# Mutating a minibinder against a YceI-like protein

The target is a lipid/polyisoprenoid-binding YceI-like domain-containing protein from Bacteroidota.

Target sequence, possibly a single domain: MMKYLLSLALVIVVFTHTATAQKVYGTRNGKISFIAPNDEDVKAINNEVTSRLSDNGTLSFSLLIKGFKFGYAEMQDHFNNEYLMSNQFPRADFKGTVTNMKEVVLSKNGSYKAVVKGDLTLHGVTKNITVNGTITVKDGKLSAIAKFPIVMKDFKIDASSVTEKVMAEINCIYQ

Starting binder sequence: DEALERRYRKAQGPVFLTYLRMARRGILDGAEFDARMKAALSPEDYEVVKARLIAEYGGDKDEAFEAYLESRQ

The predicted pose of the binder on its target:
Amino acid sequence: MMKYLLSLALVIVVFTHTATAQKVYGTRNGKISFIAPNDEDVKAINNEVTSRLSDNGTLSFSLLIKGFKFGYAEMQDHFNNEYLMSNQFPRADFKGTVTNMKEVVLSKNGSYKAVVKGDLTLHGVTKNITVNGTITVKDGKLSAIAKFPIVMKDFKIDASSVTEKVMAEINCIYQ
Amino acid sequence: DEALERRYRKAQGPVFLTYLRMARRGILDGAEFDARMKAALSPEDYEVVKARLIAEYGGDKDEAFEAYLESRQ
Repeated sequence: MMKYLLSLALVIVVFTHTATAQKVYGTRNGKISFIAPNDEDVKAINNEVTSRLSDNGTLSFSLLIKGFKFGYAEMQDHFNNEYLMSNQFPRADFKGTVTNMKEVVLSKNGSYKAVVKGDLTLHGVTKNITVNGTITVKDGKLSAIAKFPIVMKDFKIDASSVTEKVMAEINCIYQ
Repeated sequence: DEALERRYRKAQGPVFLTYLRMARRGILDGAEFDARMKAALSPEDYEVVKARLIAEYGGDKDEAFEAYLESRQ
């Protein structure tokens, strides 16, 4: 009886996979804006963008299409109802990676080129895109800026009567 | 015709933009609106817009276009 209790000095070999704590930088107030290259009135800003960037380079963006604000209510209504169909396709999402994240020295202030590759889902269409941007490190804080075209037909957005493409600009300050 | 209605709804964006550019310059002239609409729209979209504005505002083409421009003020 007593000898069985002493054999229970079984070393619990805890196979602790010490999950290396990954640093995830985030915001819910990221900024994405766009403008039609040949029409300064076709422009909008969304300031309610969710973005996450991991120190291993995993990157995501998520937003509501109805979060885009135009200078004219009529343009905003057309954008949502006739072009993006935001009741049917309420979100835009990006999932990808900073392919050169190891070149971003998170412990050192500076501006680093970033090559981002991943899947953009917009208007119910998913396309793999590659975008060049800049990651800035300042006193332990990260920010990201990128500028890139979005071609409306690539996402089956029938906006040829207004523009064939827009220039998108991302500006996120991470916490 | 559902296709014509959809075509008209999509064309309302460039119609509004044409109005905005004219309004900035203080121009409310139907003939000028006509010229700018012809430059901004496909022939098919232009004909749909013209027919709808005439039906809504009445008169000849230029009168209907001027009435549209004034309605946006």

Every structure and outcome here is a computed prediction, with no experimental confirmation.

## G13A and A35R

Is the G13A, A35R candidate predicted to be a stronger binder than the starting design, or a weaker one?

A weaker one, so the starting design remains the current lead. Binder G13, in helix 1, grazes target M75, H78 and Y83, while binder A35, in helix 2, has no consistent partner. The candidate cannot be placed reliably on the target, so its contacts offer no explanation.

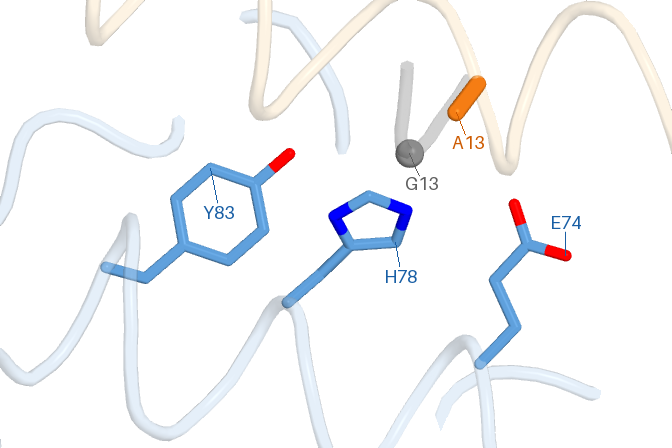
G13A overlaid on the earlier design's pose, with the old side chain gray, the new one orange, and target E74, H78 and Y83 blue. These views use one predicted model apiece and draw its polar contacts as dashes; the text follows the consensus of the predictions, so the two can differ.

## G13R, F16Y and R72Y

What's the binding verdict on G13R, F16Y and R72Y?

Unfavorable: predicted binding is weaker, and the mutations are dropped. In the current lead, binder F16 in helix 1 rests against target Y72, E74 and M75, and binder R72 in helix 4 forms a salt bridge with target E74. The candidate removes that positive charge, adds a hydroxyl at 16 and puts a long, charged side chain at 13. Its pose is uncertain, and no single mutation can be blamed.

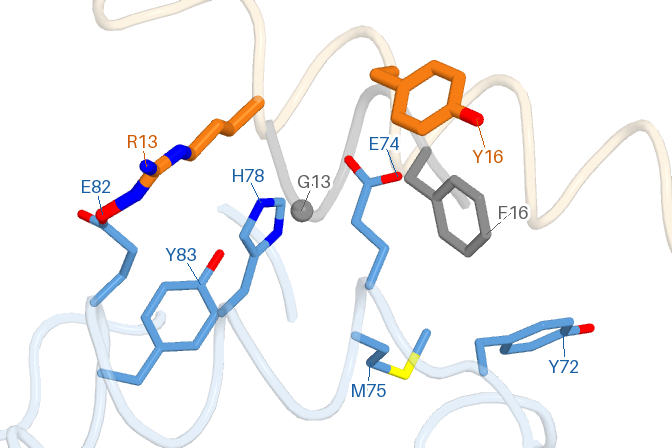
F16Y and G13R, with target Y72, E74, M75, H78, E82 and Y83.

## G13L, F16L and V49T

If G13L, F16L and V49T go into the binder, is the complex more or less stable?

Far more stable in the prediction, and this candidate becomes the current lead. Where glycine only skims the surface, binder L13 nestles against target M75, H78, Y83 and V162. Binder L16 keeps target E74 and M75 but loses Y72, and binder T49 in helix 3, like the valine before it, has no regular target contact. Binder R24 also gains packing and a salt bridge with target E40.

Leucine filling a largely hydrophobic patch is the likeliest source of the gain, though the three mutations are not separated.

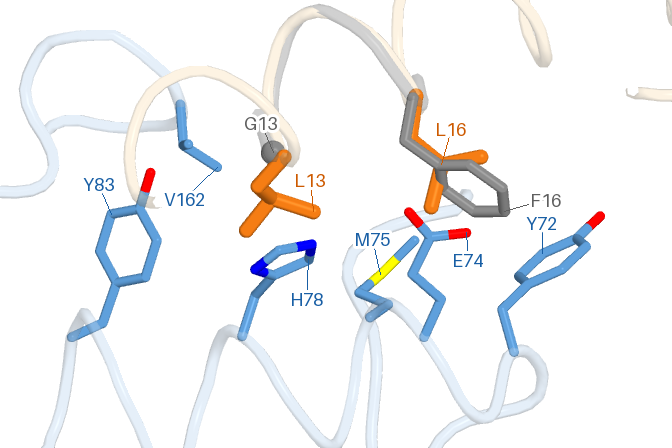
G13L and F16L, with target Y72, E74, M75, H78, Y83 and V162.

## R6L, L16F and R72Y

Where does the R6L, L16F, R72Y candidate stand relative to the current lead?

Far behind in predicted binding, so it is set aside. Binder L6 in helix 1 makes a faint new contact with target E82, and binder F16 recovers target Y72. However, binder Y72 only brushes target E74, where arginine makes a salt bridge, and binder R24 lets go of target E40. The lost charge pairing may outweigh the added aromatic contact.

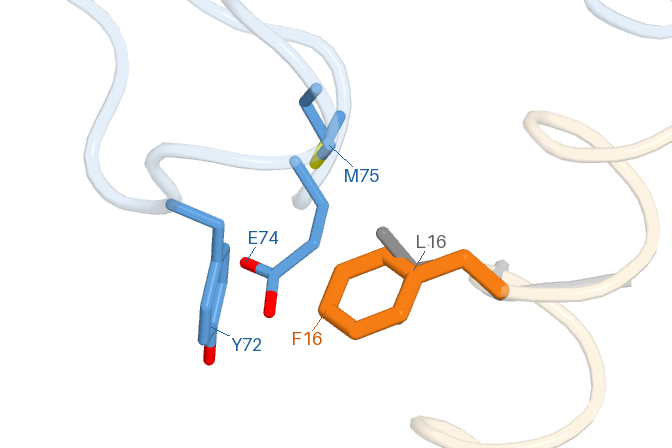
L16F, with target Y72, E74 and M75.

## A23F, I54V and R72Y

Do A23F, I54V and R72Y improve binding to the target?

No, they make predicted binding much worse, and the current lead stays. Neither binder A23 in helix 1 nor I54 in helix 3 consistently touches the target, whereas R72 pairs with target E74. Losing that pair is a plausible cause, but the candidate has no dependable pose, and the other mutations could disturb the binder's own packing.

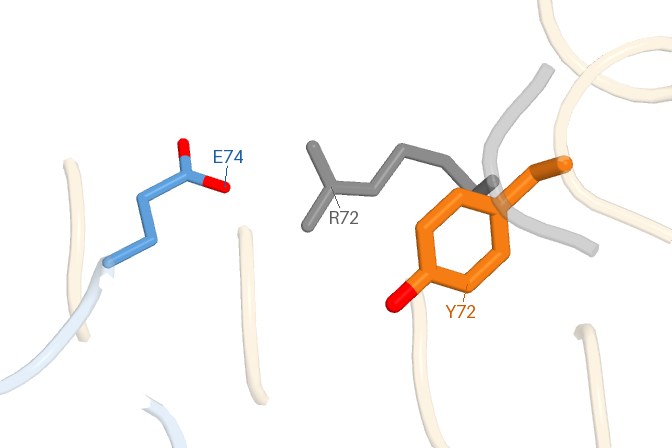
R72Y overlaid on the earlier design's pose, with target E74.

## R6L and L16F

Should the R6L, L16F candidate count as an upgrade or a downgrade?

An upgrade in predicted binding, and it becomes the current lead. Binder F16 adds target Y72 to the E74 and M75 contacts that leucine makes, probably because its ring reaches further. Binder L6 lightly touches target E82, where arginine has no lasting contact. Meanwhile, packing is lost between binder Q12 and target H78, and between binder R24 and target E40.

Neither mutation can take the credit alone. However, this candidate differs from the much weaker R6L, L16F, R72Y candidate only at binder position 72, which isolates R72Y as costly and suggests that the salt bridge matters.

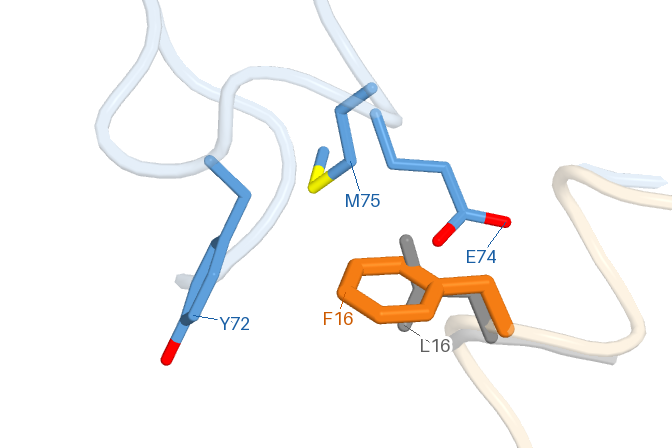
L16F, with target Y72, E74 and M75.

## K10V and R21M

Which better describes the K10V, R21M candidate: stronger than the current lead, or weaker?

Much weaker, by prediction, and it is not kept. Binder K10 in helix 1 lies along target E82, Y83 and D158, forming a salt bridge with D158 and a hydrogen bond to its backbone. Valine retains only the packing and backbone hydrogen bond with Y83.

Further along that helix, R21M removes a salt bridge to target D39. Binder Q12 regains target H78, but this apparently cannot make up for leaving the acidic residues without their partners.

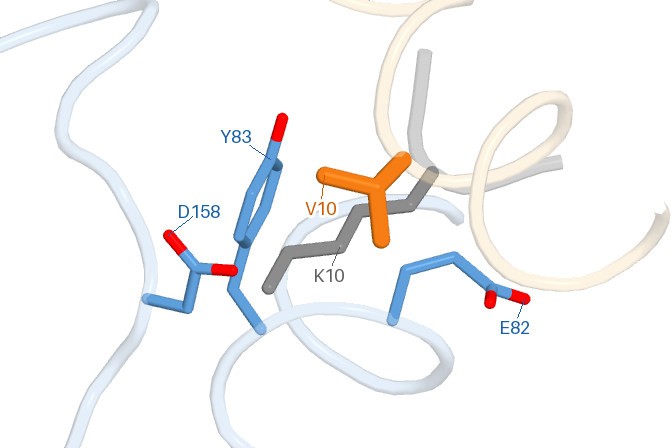
K10V, with target E82, Y83 and D158.

## A3E, Q12L and L13F

What's the verdict on A3E, Q12L and L13F?

Unfavorable: modelled binding is far weaker, so the current lead stands. In binder helix 1, A3 has no regular partner, Q12 grazes target E74 and H78, and L13 sits among target M75, H78, Y83 and V162. Phenylalanine may be too bulky there, but without a trustworthy pose or a separate test, that remains a guess.

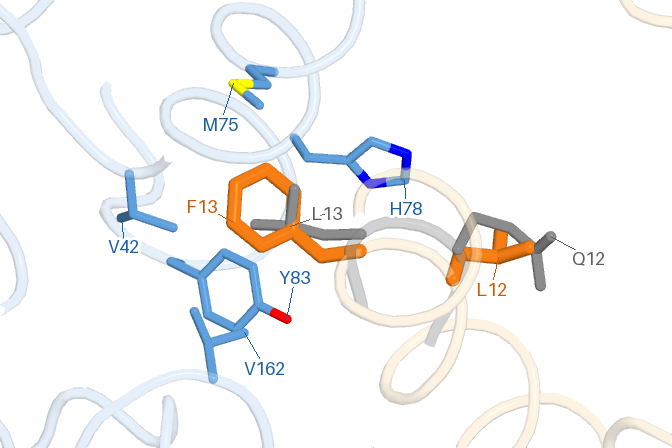
L13F and Q12L, with target V42, M75, H78, Y83 and V162.

## Q12H, L13V and L41M

With Q12H, L13V and L41M, is the complex more or less stable?

Much less stable, as computed, and the mutations are discarded. Binder H12 sits more firmly against target H78 than glutamine does, while binder loop position 41 loses its slight contact with target S161. Binder V13 touches the same residues as leucine, yet binder K10 and P14 lose their packing with target D158 and S161, respectively. The shorter valine, which also favors helices less, may change how helix 1 sits.

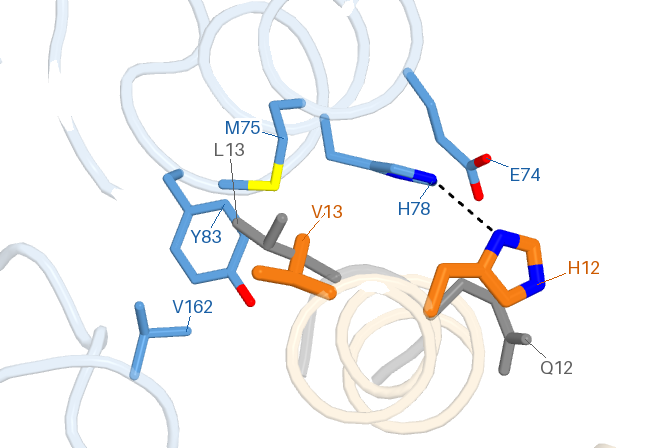
L13V and Q12H, with target E74, M75, H78, Y83 and V162.

## K10R, Q12F and P14A

Where do K10R, Q12F and P14A leave the binder relative to the current lead?

Far behind in expected binding, so none is carried forward. Arginine keeps the charge that binder K10 offers target D158 but changes its shape, and phenylalanine adds bulk at the lightly engaged position 12. Alanine removes the ring of binder P14, which leans from helix 1 onto target S161 and V162. The candidate's placement is too uncertain to show which change matters.

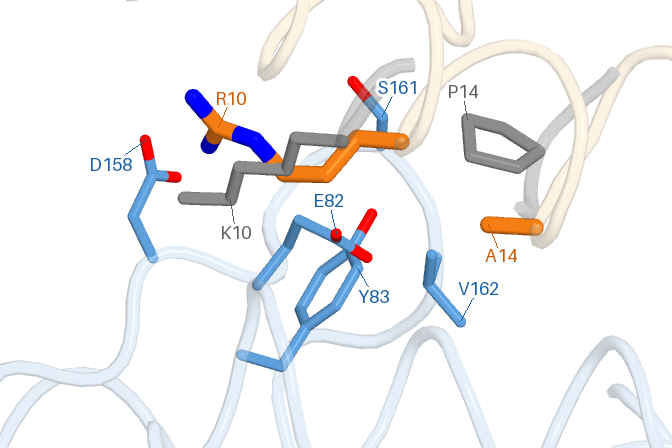
K10R and P14A overlaid on the earlier design's pose, with target E82, Y83, D158, S161 and V162.

## A40Q, L41S and R72K

Do A40Q, L41S and R72K improve binding?

No, predicted binding falls steeply, and the current lead is unchanged. Binder A40 in helix 2 makes a backbone hydrogen bond to target S161, which binder L41 also brushes. Lysine at binder position 72 could in principle still pair with target E74, but no reliable pose emerges. With the other mutations present, this does not show whether lysine can replace arginine.

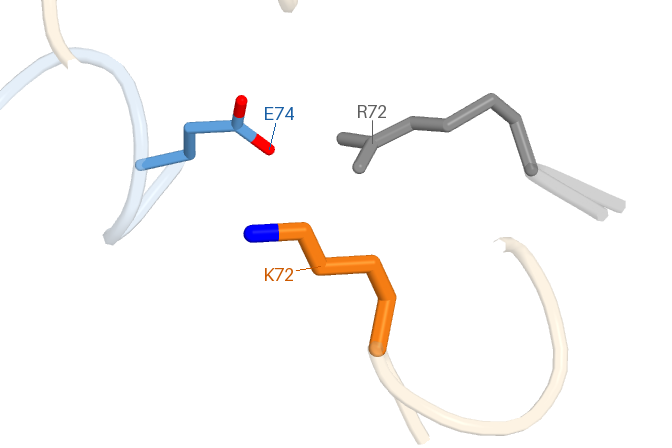
R72K overlaid on the earlier design's pose, with target E74.

## F16Y and L20K

Is the F16Y, L20K candidate a step up or down from the current lead?

A large step down in predicted binding, so it is dropped. Binder Y16 keeps phenylalanine's contacts with target Y72, E74 and M75. Binder L20 in helix 1 touches target D41 and Y72, but lysine keeps only Y72, forming no salt bridge with the aspartate. Binder R9 also loses its backbone hydrogen bond to target H78. Both mutations add polar groups to a nonpolar face, where shedding water may be costly.

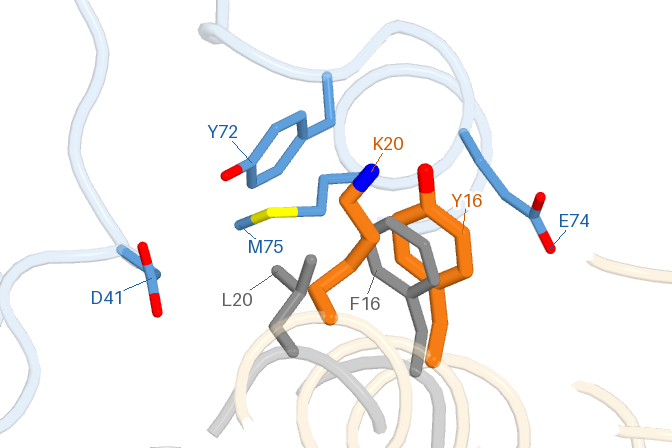
F16Y and L20K, with target D41, Y72, E74 and M75.

## P14V, L28D and E66K

Is the P14V, L28D, E66K candidate a stronger or a weaker binder?

A weaker one, by prediction, and the current lead holds. Binder V14 only skims target S161, whereas proline fits against S161 and V162. Binder positions 28, in a loop, and 66, in helix 4, have no consistent target contact before or after.

Binder K10 loses its backbone bond to target Y83 and its packing with D158, and binder L13 loses target V162. New contacts join binder R24 to target E40 and binder Y68 to target E74, suggesting a shifted, less favorable fit.

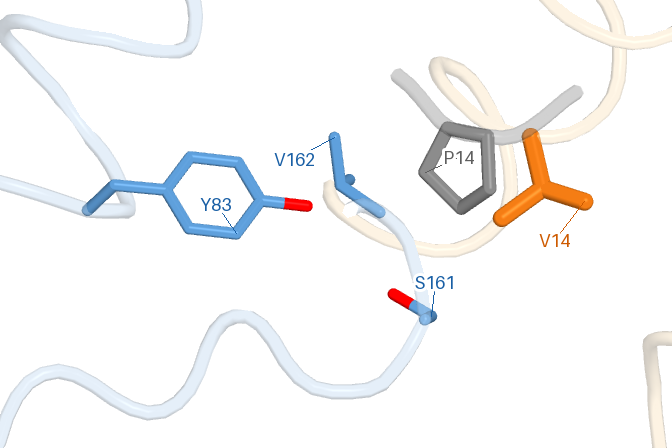
P14V, with target Y83, S161 and V162.

## R9M, R24N and A40S

What's the binding verdict on R9M, R24N and A40S?

Unfavorable: computed binding is much weaker, and the candidate is set aside. Binder M9 in helix 1 still lies against target E82 but lacks arginine's backbone hydrogen bond to H78. R24N, in the same helix, removes the salt bridge to target D41, and A40S reduces a backbone hydrogen bond with target S161 to a glancing touch. These polar losses may add up.

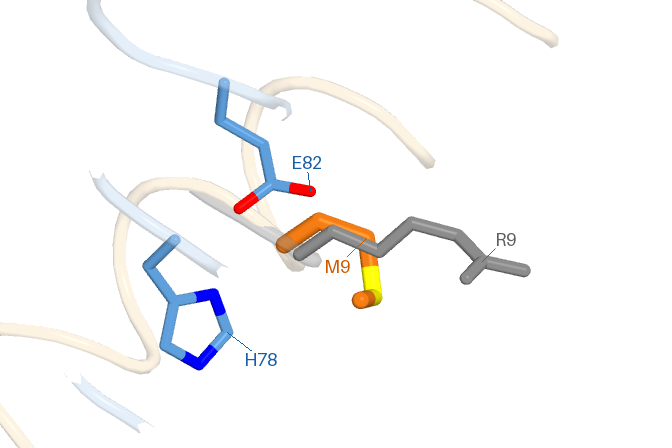
R9M, with target H78 and E82.

## K61W and R72Y

If K61W and R72Y go in, does the complex gain or lose stability?

It is predicted to lose a great deal, so neither is kept. Both sit in binder helix 4, where K61 has no regular target partner and R72 pairs with target E74. The candidate's binding mode is unresolved, but the result agrees with the cost of R72Y isolated earlier.

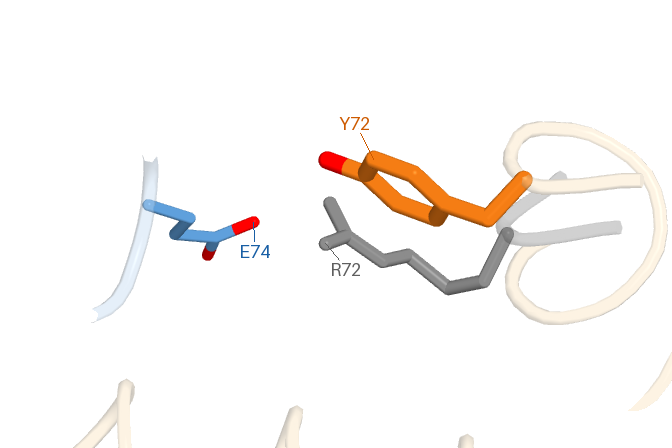
R72Y overlaid on the earlier design's pose, with target E74.

## K10T, L20M and A40I

Where does the K10T, L20M, A40I candidate stand against the current lead?

Far behind in modelled binding, and it is not adopted. Threonine cannot reproduce binder K10's salt bridge with target D158. The other mutations reshape binder L20, beside target D41 and Y72, and enlarge binder A40, beside target S161. With no credible pose, the cause stays open.

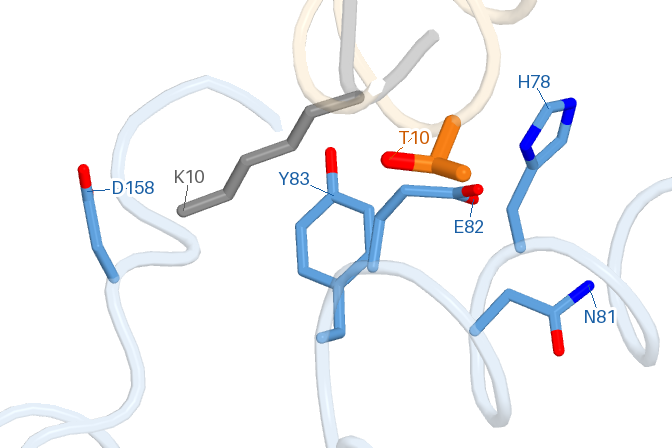
K10T overlaid on the earlier design's pose, with target H78, N81, E82, Y83 and D158.

## What does this target want from a binder?

The best design is the R6L, L16F candidate, predicted to bind far better than the start and modelled with a confident interface. With F16 restored, its net mutations are R6L, G13L and V49T.

Final binder sequence: DEALELRYRKAQLPVFLTYLRMARRGILDGAEFDARMKAALSPEDYEVTKARLIAEYGGDKDEAFEAYLESRQ

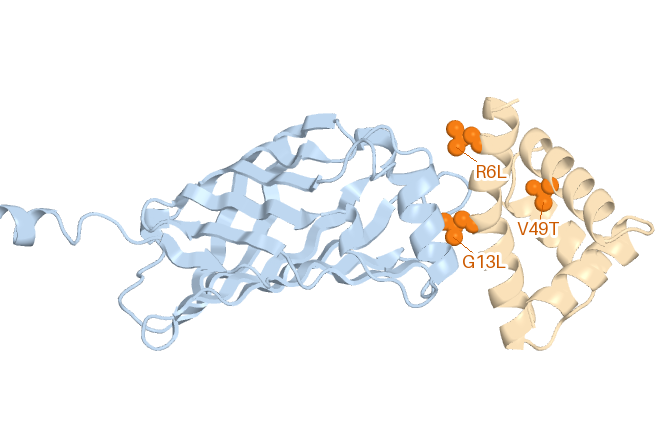
The final complex, with the target pale blue, the binder pale orange and side chains that differ from the start as orange spheres.

The predictions favor a nonpolar face on binder helix 1. Leucine at 13 meets target M75, H78, Y83 and V162, and phenylalanine at 16 meets target Y72, E74 and M75. Around them, binder P14 covers target S161 and V162, binder L17 covers target V42, M75 and V162, and binder L20 covers target D41 and Y72.

They also favor positive charges around that face: binder K10, R21, R24 and R72 pair with target D158, D39, D41 and E74, respectively. Binder R9 and A40 add backbone hydrogen bonds to target H78 and S161.

The clearest mutation to avoid is R72Y. With less certainty, since the mutations come in groups, the predictions also disfavor removing the other paired charges, adding polar groups at binder positions 16 and 20, replacing P14, enlarging A40, or trading L13 for a smaller or bulkier side chain.